Client: The target is tetratricopeptide repeat protein 32: MEQDILQIFEHANFEFDKHNHKQAEELYTKFISCCLRSRECESNVVATAYNNRGQIKYLRVDFYEAIEDYSSAVEADSLFEIAFYNRGLIHYRLGFFDDAKRDFQQALRLNPDFKDAKESLQQTLLDQQQKINRGY

The starting design is a 67-residue minibinder: MTVEELRRELRALFKRLFAAVAEKHGPLSAPEGSYWYTVYDMIEHVDDPEDLEELLAELRAQEAAQQ

Modelled complex:
């Protein structure tokens, strides 16, 4: 990966950690664009950029846009359990319980010690049953 | 207010409230966010305007308490 492209990613992470979400999102978008054009970026770094941009969108309550970024993250790196977990949270929030279960289960398959994914799977099963019992 | 108007206001208010909580506490696990799923589900599926008006009053009170 070229040094200039890597510096964009590192700058995006710095702004993300500072909660400068607008600038972080712009920098991740630029980084991803450069990676797609050059095809020289490592898969795990590209996946991290997608995941972090997805999290910015999640915090902004842009849930469907966040799903797109988390989906791109797992497409870039299918071993990235964090992105599966994060997508599962959005699916759970939207009441798409089957999709949430699949994502949490995949996160647990990749990392069996992922405590939050286990607890979130359990909560999803409970809420799914409660919804069935209510009938709406 | 009509159900459609109530839903529009409730969606906007939900977005503001949830964003504030998520900014302060970071991403919520499903157990931590179960209340917010319940609110979202009510906004999208409850058709009784009196129930929606009650929910709107409750969420407005929550927003006022955050300030």
């Amino acid at each position: 990966m070229e040094q200039d492209i890597l510096q964009i990613f590192e700058h995006a992470n710095f702004e993300f950690d500072k909660h400068n979400h607008k600038q972080a999102e712009e920098l991740y978008t630029k980084f991803i664009s450069c990676c797609l054009r050059s095809r020289e970026c490592e898969s795990n770094v590209v996946a991290t950029a997608y995941n972090n941009r997805g999290q910015i969108k999640y915090l902004r309550v842009d849930f469907y846009e966040a799903i797109e970024d988390y989906s791109s993250a797992v497409e870039a790196d299918s071993l990235f359990e964090i992105a599966f977990y994060n997508r599962g949270l959005i699916h759970y929030r939207l009441g798409f319980f089957d999709d949430a279960k699949r994502d949490f289960q995949q996160a647990l398959r990749l990392n069996p010690d992922f405590k939050d994914a286990k607890e979130s799977l359990q909560q999803t099963l409970l809420d799914q049953q409660q919804k069935i019992n209510r009938g709406y | 207010m009509t159900v459609e108007e109530l839903r529009r206001e409730l969606r906007a208010l939900f977005k503001r409230l949830f964003a504030a909580v998520a900014e302060k506490h970071g991403p919520l696990s499903a157990p931590e966010g179960s209340y917010w799923y319940t609110v979202y589900d009510m906004i999208e599926h409850v058709d009784d305007p009196e129930d929606l008006e009650e929910l709107l009053a409750e969420l407005r009170a929550q927003e006022a308490a955050q300030q």

How does it sit?

Consultant: All the structures and outcomes here are computed, and none is measured. On the binder's first helix, Phe18 rests against target Tyr58, Val61, Phe63 and Arg93, while Lys15 forms a salt bridge with target Asp62. A loop then passes target Gln55 and Tyr58. The second helix runs from target Ser120, past Tyr92 and Arg93, to Arg134 and Tyr136.

Client: The first round changes binder Pro27, which touches target Gln55 and Tyr58, to Ile. What happens?

Consultant: It is far superior by the score and becomes the working design. Ile27 keeps those partners, and hydrogen bonds appear from the binder's Leu28 backbone to target Tyr58 and from binder Tyr37 to target Arg134. Replacing proline may free the loop while preserving nonpolar contact.

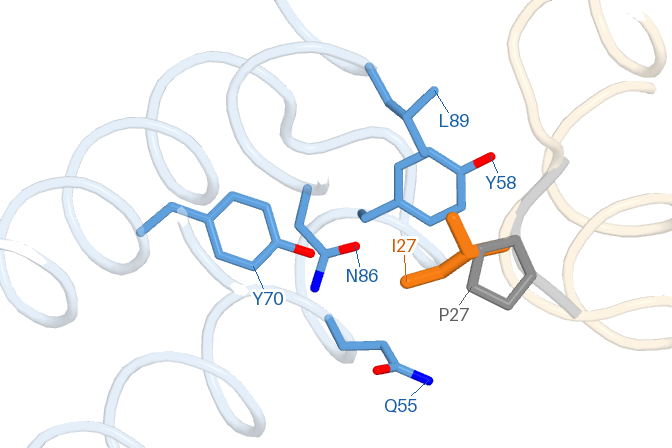
Binder Pro27 to Ile near target Gln55 and Tyr58, with the old side chain gray, the new orange and target residues blue. Dashes in these pictures mark polar contacts in a single prediction; only those that persist from model to model count as bonds in the text.

Client: And binder Glu23 to Ser? The glutamate grazes target His21 and Leu59.

Consultant: The two are about level, so Glu23 stays. Serine only brushes Leu59, suggesting this position contributes little.

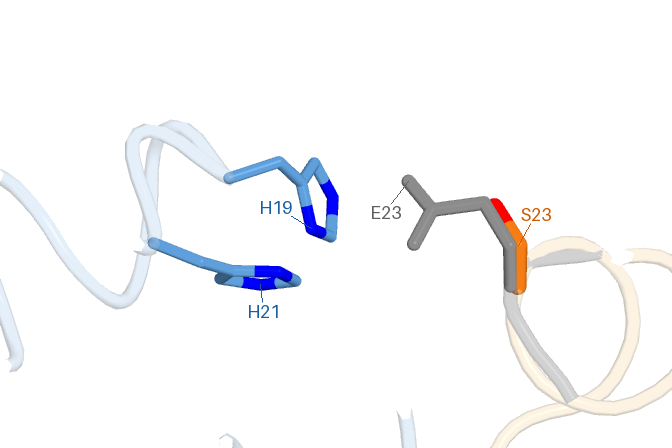
Binder Glu23 to Ser, with target His19 and His21.

Client: What about binder Pro31 to Ser with Gly33 to Trp? Pro31 meets target Glu119, Ser120 and Gln123, and Gly33's backbone hydrogen-bonds to target Arg93.

Consultant: The pair is far inferior by the score, with no reliable placement. Tryptophan may not fit where glycine sits, but either change could be responsible.

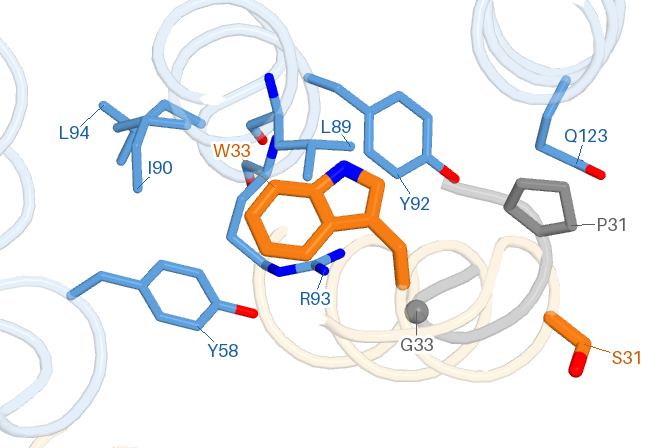
Binder Pro31 to Ser and Gly33 to Trp, overlaid on the earlier pose near target Tyr92, Arg93 and Gln123.

Client: Binder Ala30 nestles against target Tyr92, Ser120 and Gln123, its backbone hydrogen-bonded to Ser120. How does Ala30 to Leu fare?

Consultant: By the score it is far inferior. Its position on the target becomes uncertain, perhaps because leucine crowds a close approach.

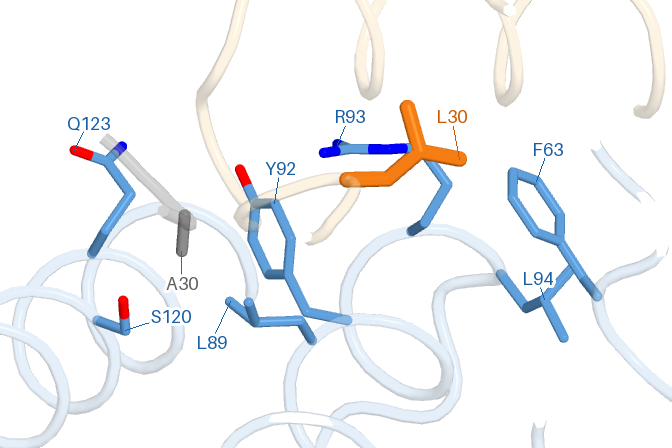
Binder Ala30 to Leu, overlaid on the earlier pose near target Tyr92, Ser120 and Gln123.

Client: And binder Ile27 to Ser, against target Gln55 and Tyr58?

Consultant: That is far inferior by the score, and no dependable arrangement emerges. Small, polar serine probably cannot cover the tyrosine ring as isoleucine does.

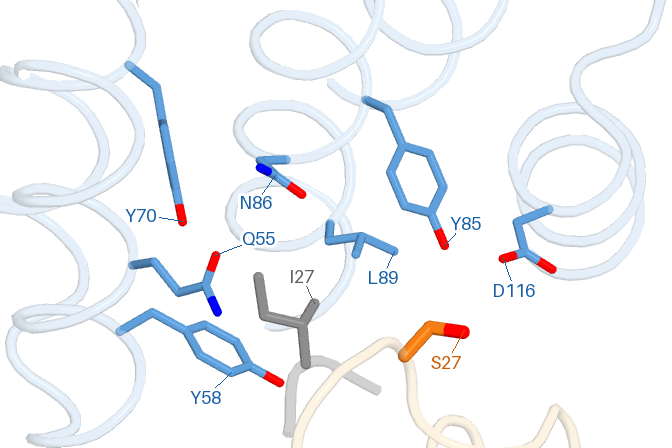
Binder Ile27 to Ser, overlaid on the earlier pose near target Gln55 and Tyr58.

Client: Next is binder Phe14 to Tyr with Thr38 to His. Phe14 skims target Val61 and Phe63, and Thr38 has no lasting contact.

Consultant: This is superior by the score, and both join the working design. His38 hydrogen-bonds to target Asp127, and Tyr14 lightly touches target Val61, Phe63 and Arg93, though binder Gly33 loses its bond to Arg93. Histidine's longer reach may help, but neither change is tested alone.

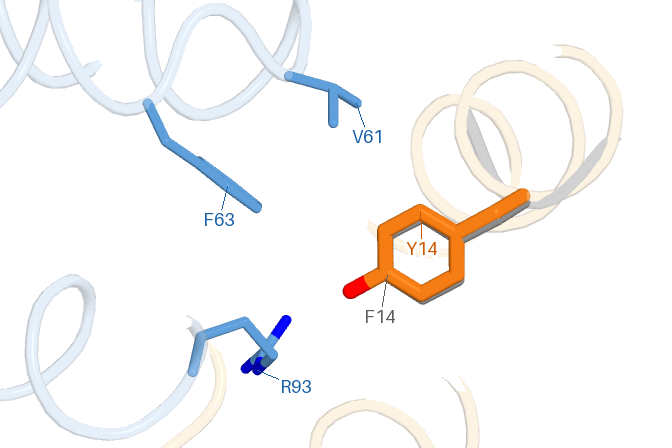
Binder Phe14 to Tyr, with target Val61, Phe63 and Arg93.

Client: What of binder Tyr40 to Trp with Asp41 to Trp? Tyr40 leans on target Leu94, and Asp41 pairs with target Arg134.

Consultant: Together they are far inferior by the score, leaving the pose unresolved. Losing the salt bridge, adding bulk, or both could explain it.

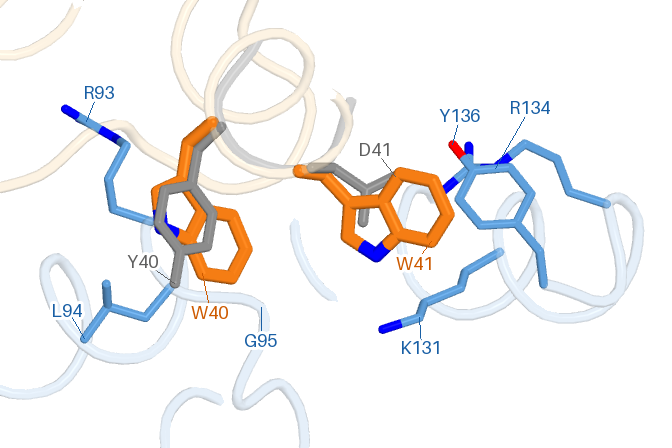
Binder Tyr40 to Trp and Asp41 to Trp, overlaid on the earlier pose near target Leu94 and Arg134.

Client: Binder Val46 has no consistent target contact. Does Val46 to Asn matter?

Consultant: Yes, it is far inferior by the score and cannot be placed with confidence. The contacts do not explain why.

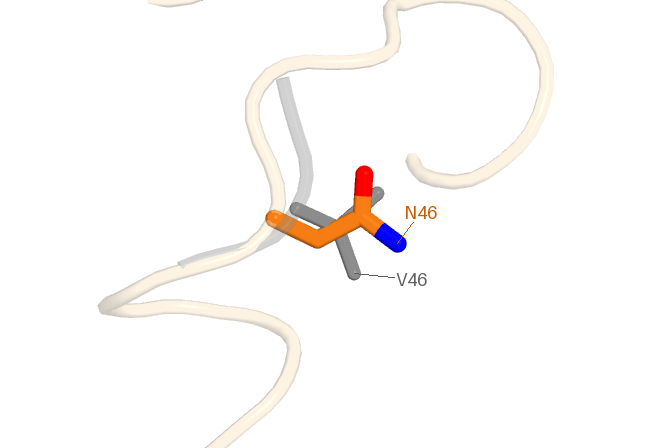
Binder Val46 to Asn, overlaid on the earlier pose, with no target residue close enough to draw.

Client: How about binder Ser29 to Asn? The serine just brushes target Tyr85, Leu89 and Ser120.

Consultant: It is inferior by the score. Asn29 hydrogen-bonds to target Asp116 and Glu119, and binder Tyr14 to target Arg93. However, binder Lys15, Leu28 and Pro31 lose their respective links to target Asp62, Tyr58 and Ser120. The new bonds apparently do not repay those losses.

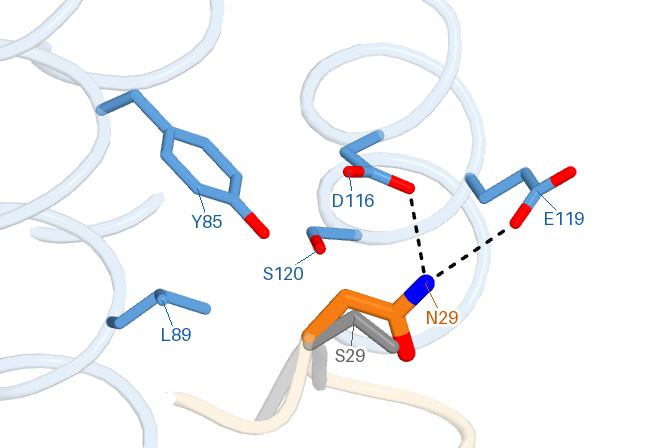
Binder Ser29 to Asn, with target Asp116 and Glu119.

Client: And binder Ala30 to Trp, where alanine meets target Tyr92, Ser120 and Gln123?

Consultant: Tryptophan is far inferior by the score, with no trustworthy pose. As with leucine, space is the likely limit.

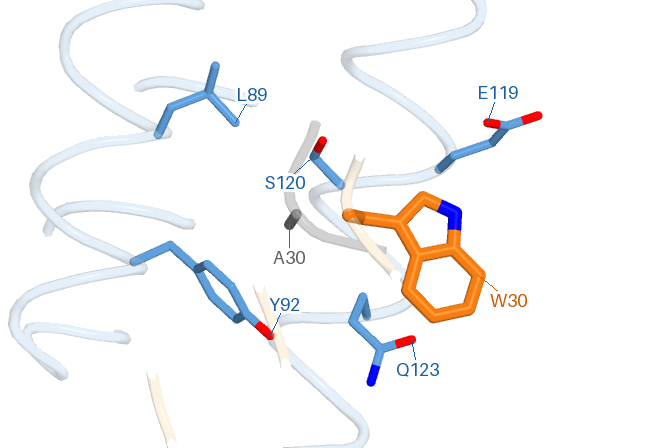
Binder Ala30 to Trp, with target Tyr92, Ser120 and Gln123.

Client: Suppose binder Ala30 to Leu, at that same site, accompanies Ile27 to Val, beside target Gln55 and Tyr58?

Consultant: The combination is far inferior by the score. Val27 retains only Tyr58. Leu30 adds target Leu89 and Phe104, and hydrogen bonds form elsewhere, but binder Pro31 leaves target Ser120 and Gln123, and binder Trp36 leaves target Arg93. Leucine may displace the helix, while valine's share is unclear.

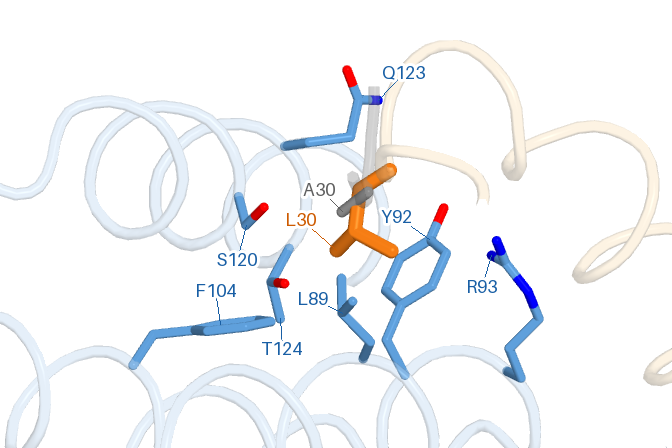
Binder Ala30 to Leu, with target Leu89, Tyr92 and Phe104.

Client: Binder Leu28 hydrogen-bonds through its backbone to target Tyr58. What does Leu28 to Glu do?

Consultant: It proves far inferior by the score, without a settled placement. Glutamate could make the same backbone bond, so its charge or the loss of leucine's nonpolar surface is the likelier cause.

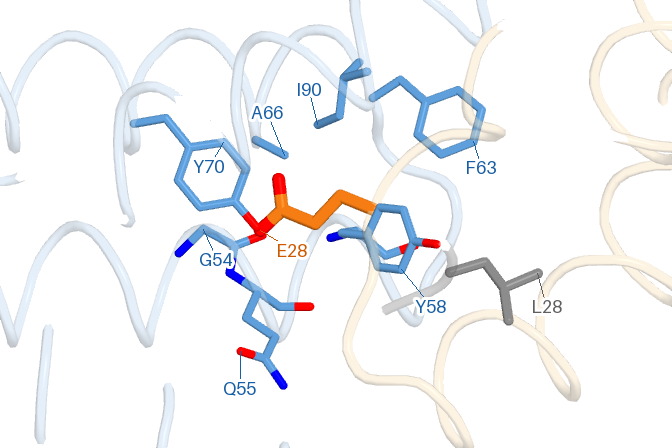
Binder Leu28 to Glu, overlaid on the earlier pose near target Tyr58 and Tyr70.

Client: And binder Ala22 to Leu? The alanine touches target Leu59.

Consultant: Leucine is superior by the score and enters the working design. It reaches target Tyr58 as well as Leu59, plausibly filling spare room on a nonpolar patch. Binder Tyr14 settles against target Phe63, and the backbones of binder Leu28 and Ser29 bond to target Arg93. In exchange, binder Phe18 and Leu28 give up their links to Tyr58, and binder Trp36 its contact with Arg93.

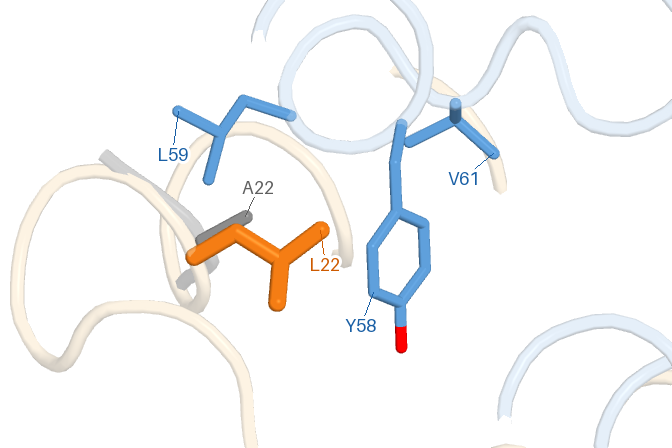
Binder Ala22 to Leu, with target Tyr58 and Leu59.

Client: With Leu22 present, what about binder Ile27 to Ser? Isoleucine still lies against target Gln55 and Tyr58.

Consultant: Again it is far inferior by the score. Ser27 holds no stable contact, the loop's backbone bonds to target Arg93 vanish, and binder Ala30 leaves target Tyr92, although binder Ser34 gains bonds to target Tyr92 and Asp127. Isoleucine seems to anchor the loop.

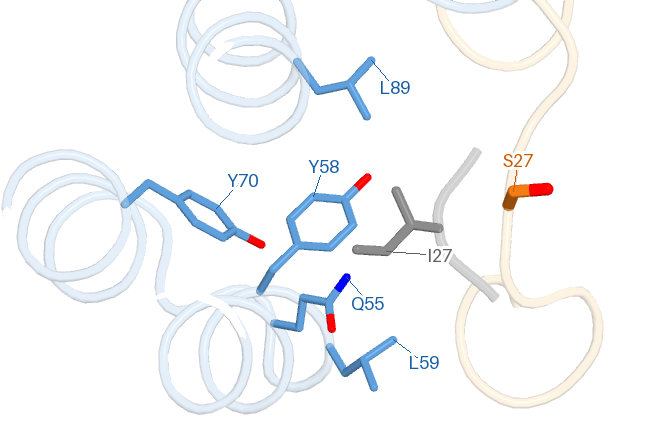
Binder Ile27 to Ser, with target Gln55, Tyr58 and Leu59.

Client: Binder Ser34 rests on target Gln123. How does Ser34 to Tyr compare?

Consultant: By the score, it is inferior. Tyr34 lies against target Asp127, and binder His38 loses its hydrogen bond there, so the ring may obstruct that polar pairing.

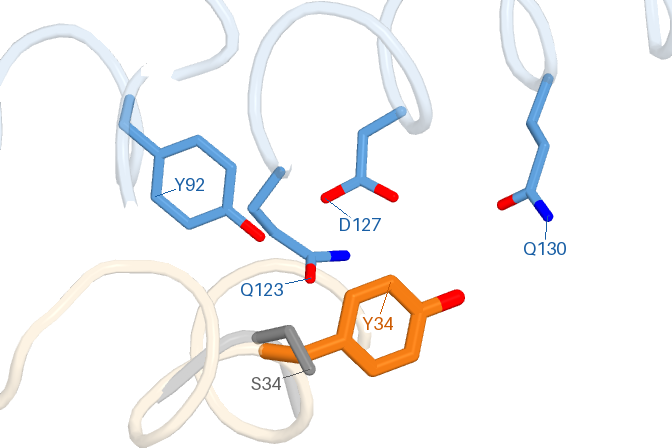
Binder Ser34 to Tyr, with target Gln123 and Asp127.

Client: And binder Ser29 to Arg with His45 to Val? Ser29's backbone bonds to target Arg93, and His45 touches target Tyr136.

Consultant: This round is far inferior by the score and gives no convincing pose. The new arginine might be repelled by Arg93, or valine might lose Tyr136, but the effects cannot be separated.

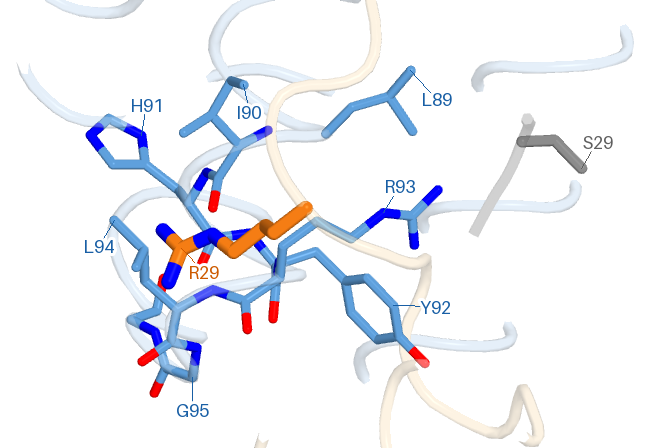
Binder Ser29 to Arg, overlaid on the earlier pose near target Tyr92 and Arg93.

Client: Which design comes out best overall?

Consultant: The one carrying Pro27 to Ile, Phe14 to Tyr, Thr38 to His and Ala22 to Leu. It is far superior to the start by the score, and its interface is confidently predicted.

Its sequence is: MTVEELRRELRALYKRLFAAVLEKHGILSAPEGSYWYHVYDMIEHVDDPEDLEELLAELRAQEAAQQ

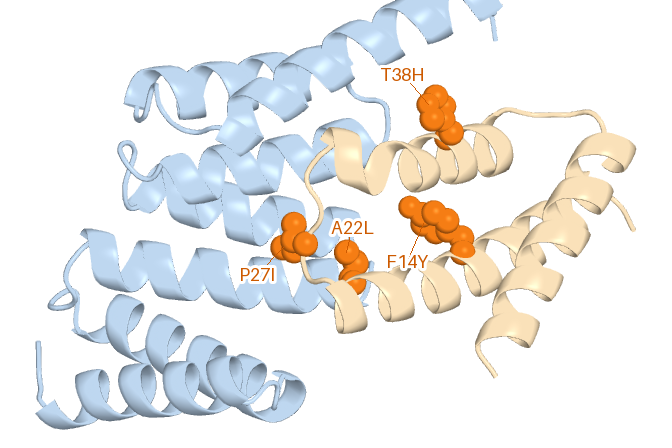
The final complex, with the target pale blue, the binder pale orange and side chains that differ from the start as orange spheres.

Client: So what does this target want from a binder?

Consultant: The predictions favor substantial nonpolar side chains around target Tyr58 and Leu59, supplied by binder Leu22 and Ile27, with aromatic binder residues 14 and 18 against target Phe63. Target Arg93 takes backbone hydrogen bonds from binder Leu28, Ser29 and Gly33, whose bond is present again in the final model.

Along the binder's second helix, they favor small residues at 30 and 34, near target Gln123. Farther on, binder Tyr37, Tyr40 and His45 lay rings against the target, while binder His38 and Asp41 provide polar partners for target Asp127 and Arg134.

On the binder, they disfavor bulk at 30 or 34, serine at 27, glutamate at 28 and asparagine at 29 or 46. The paired changes at 31 and 33, 40 and 41, and 29 and 45 are also best avoided, though their individual effects remain unknown.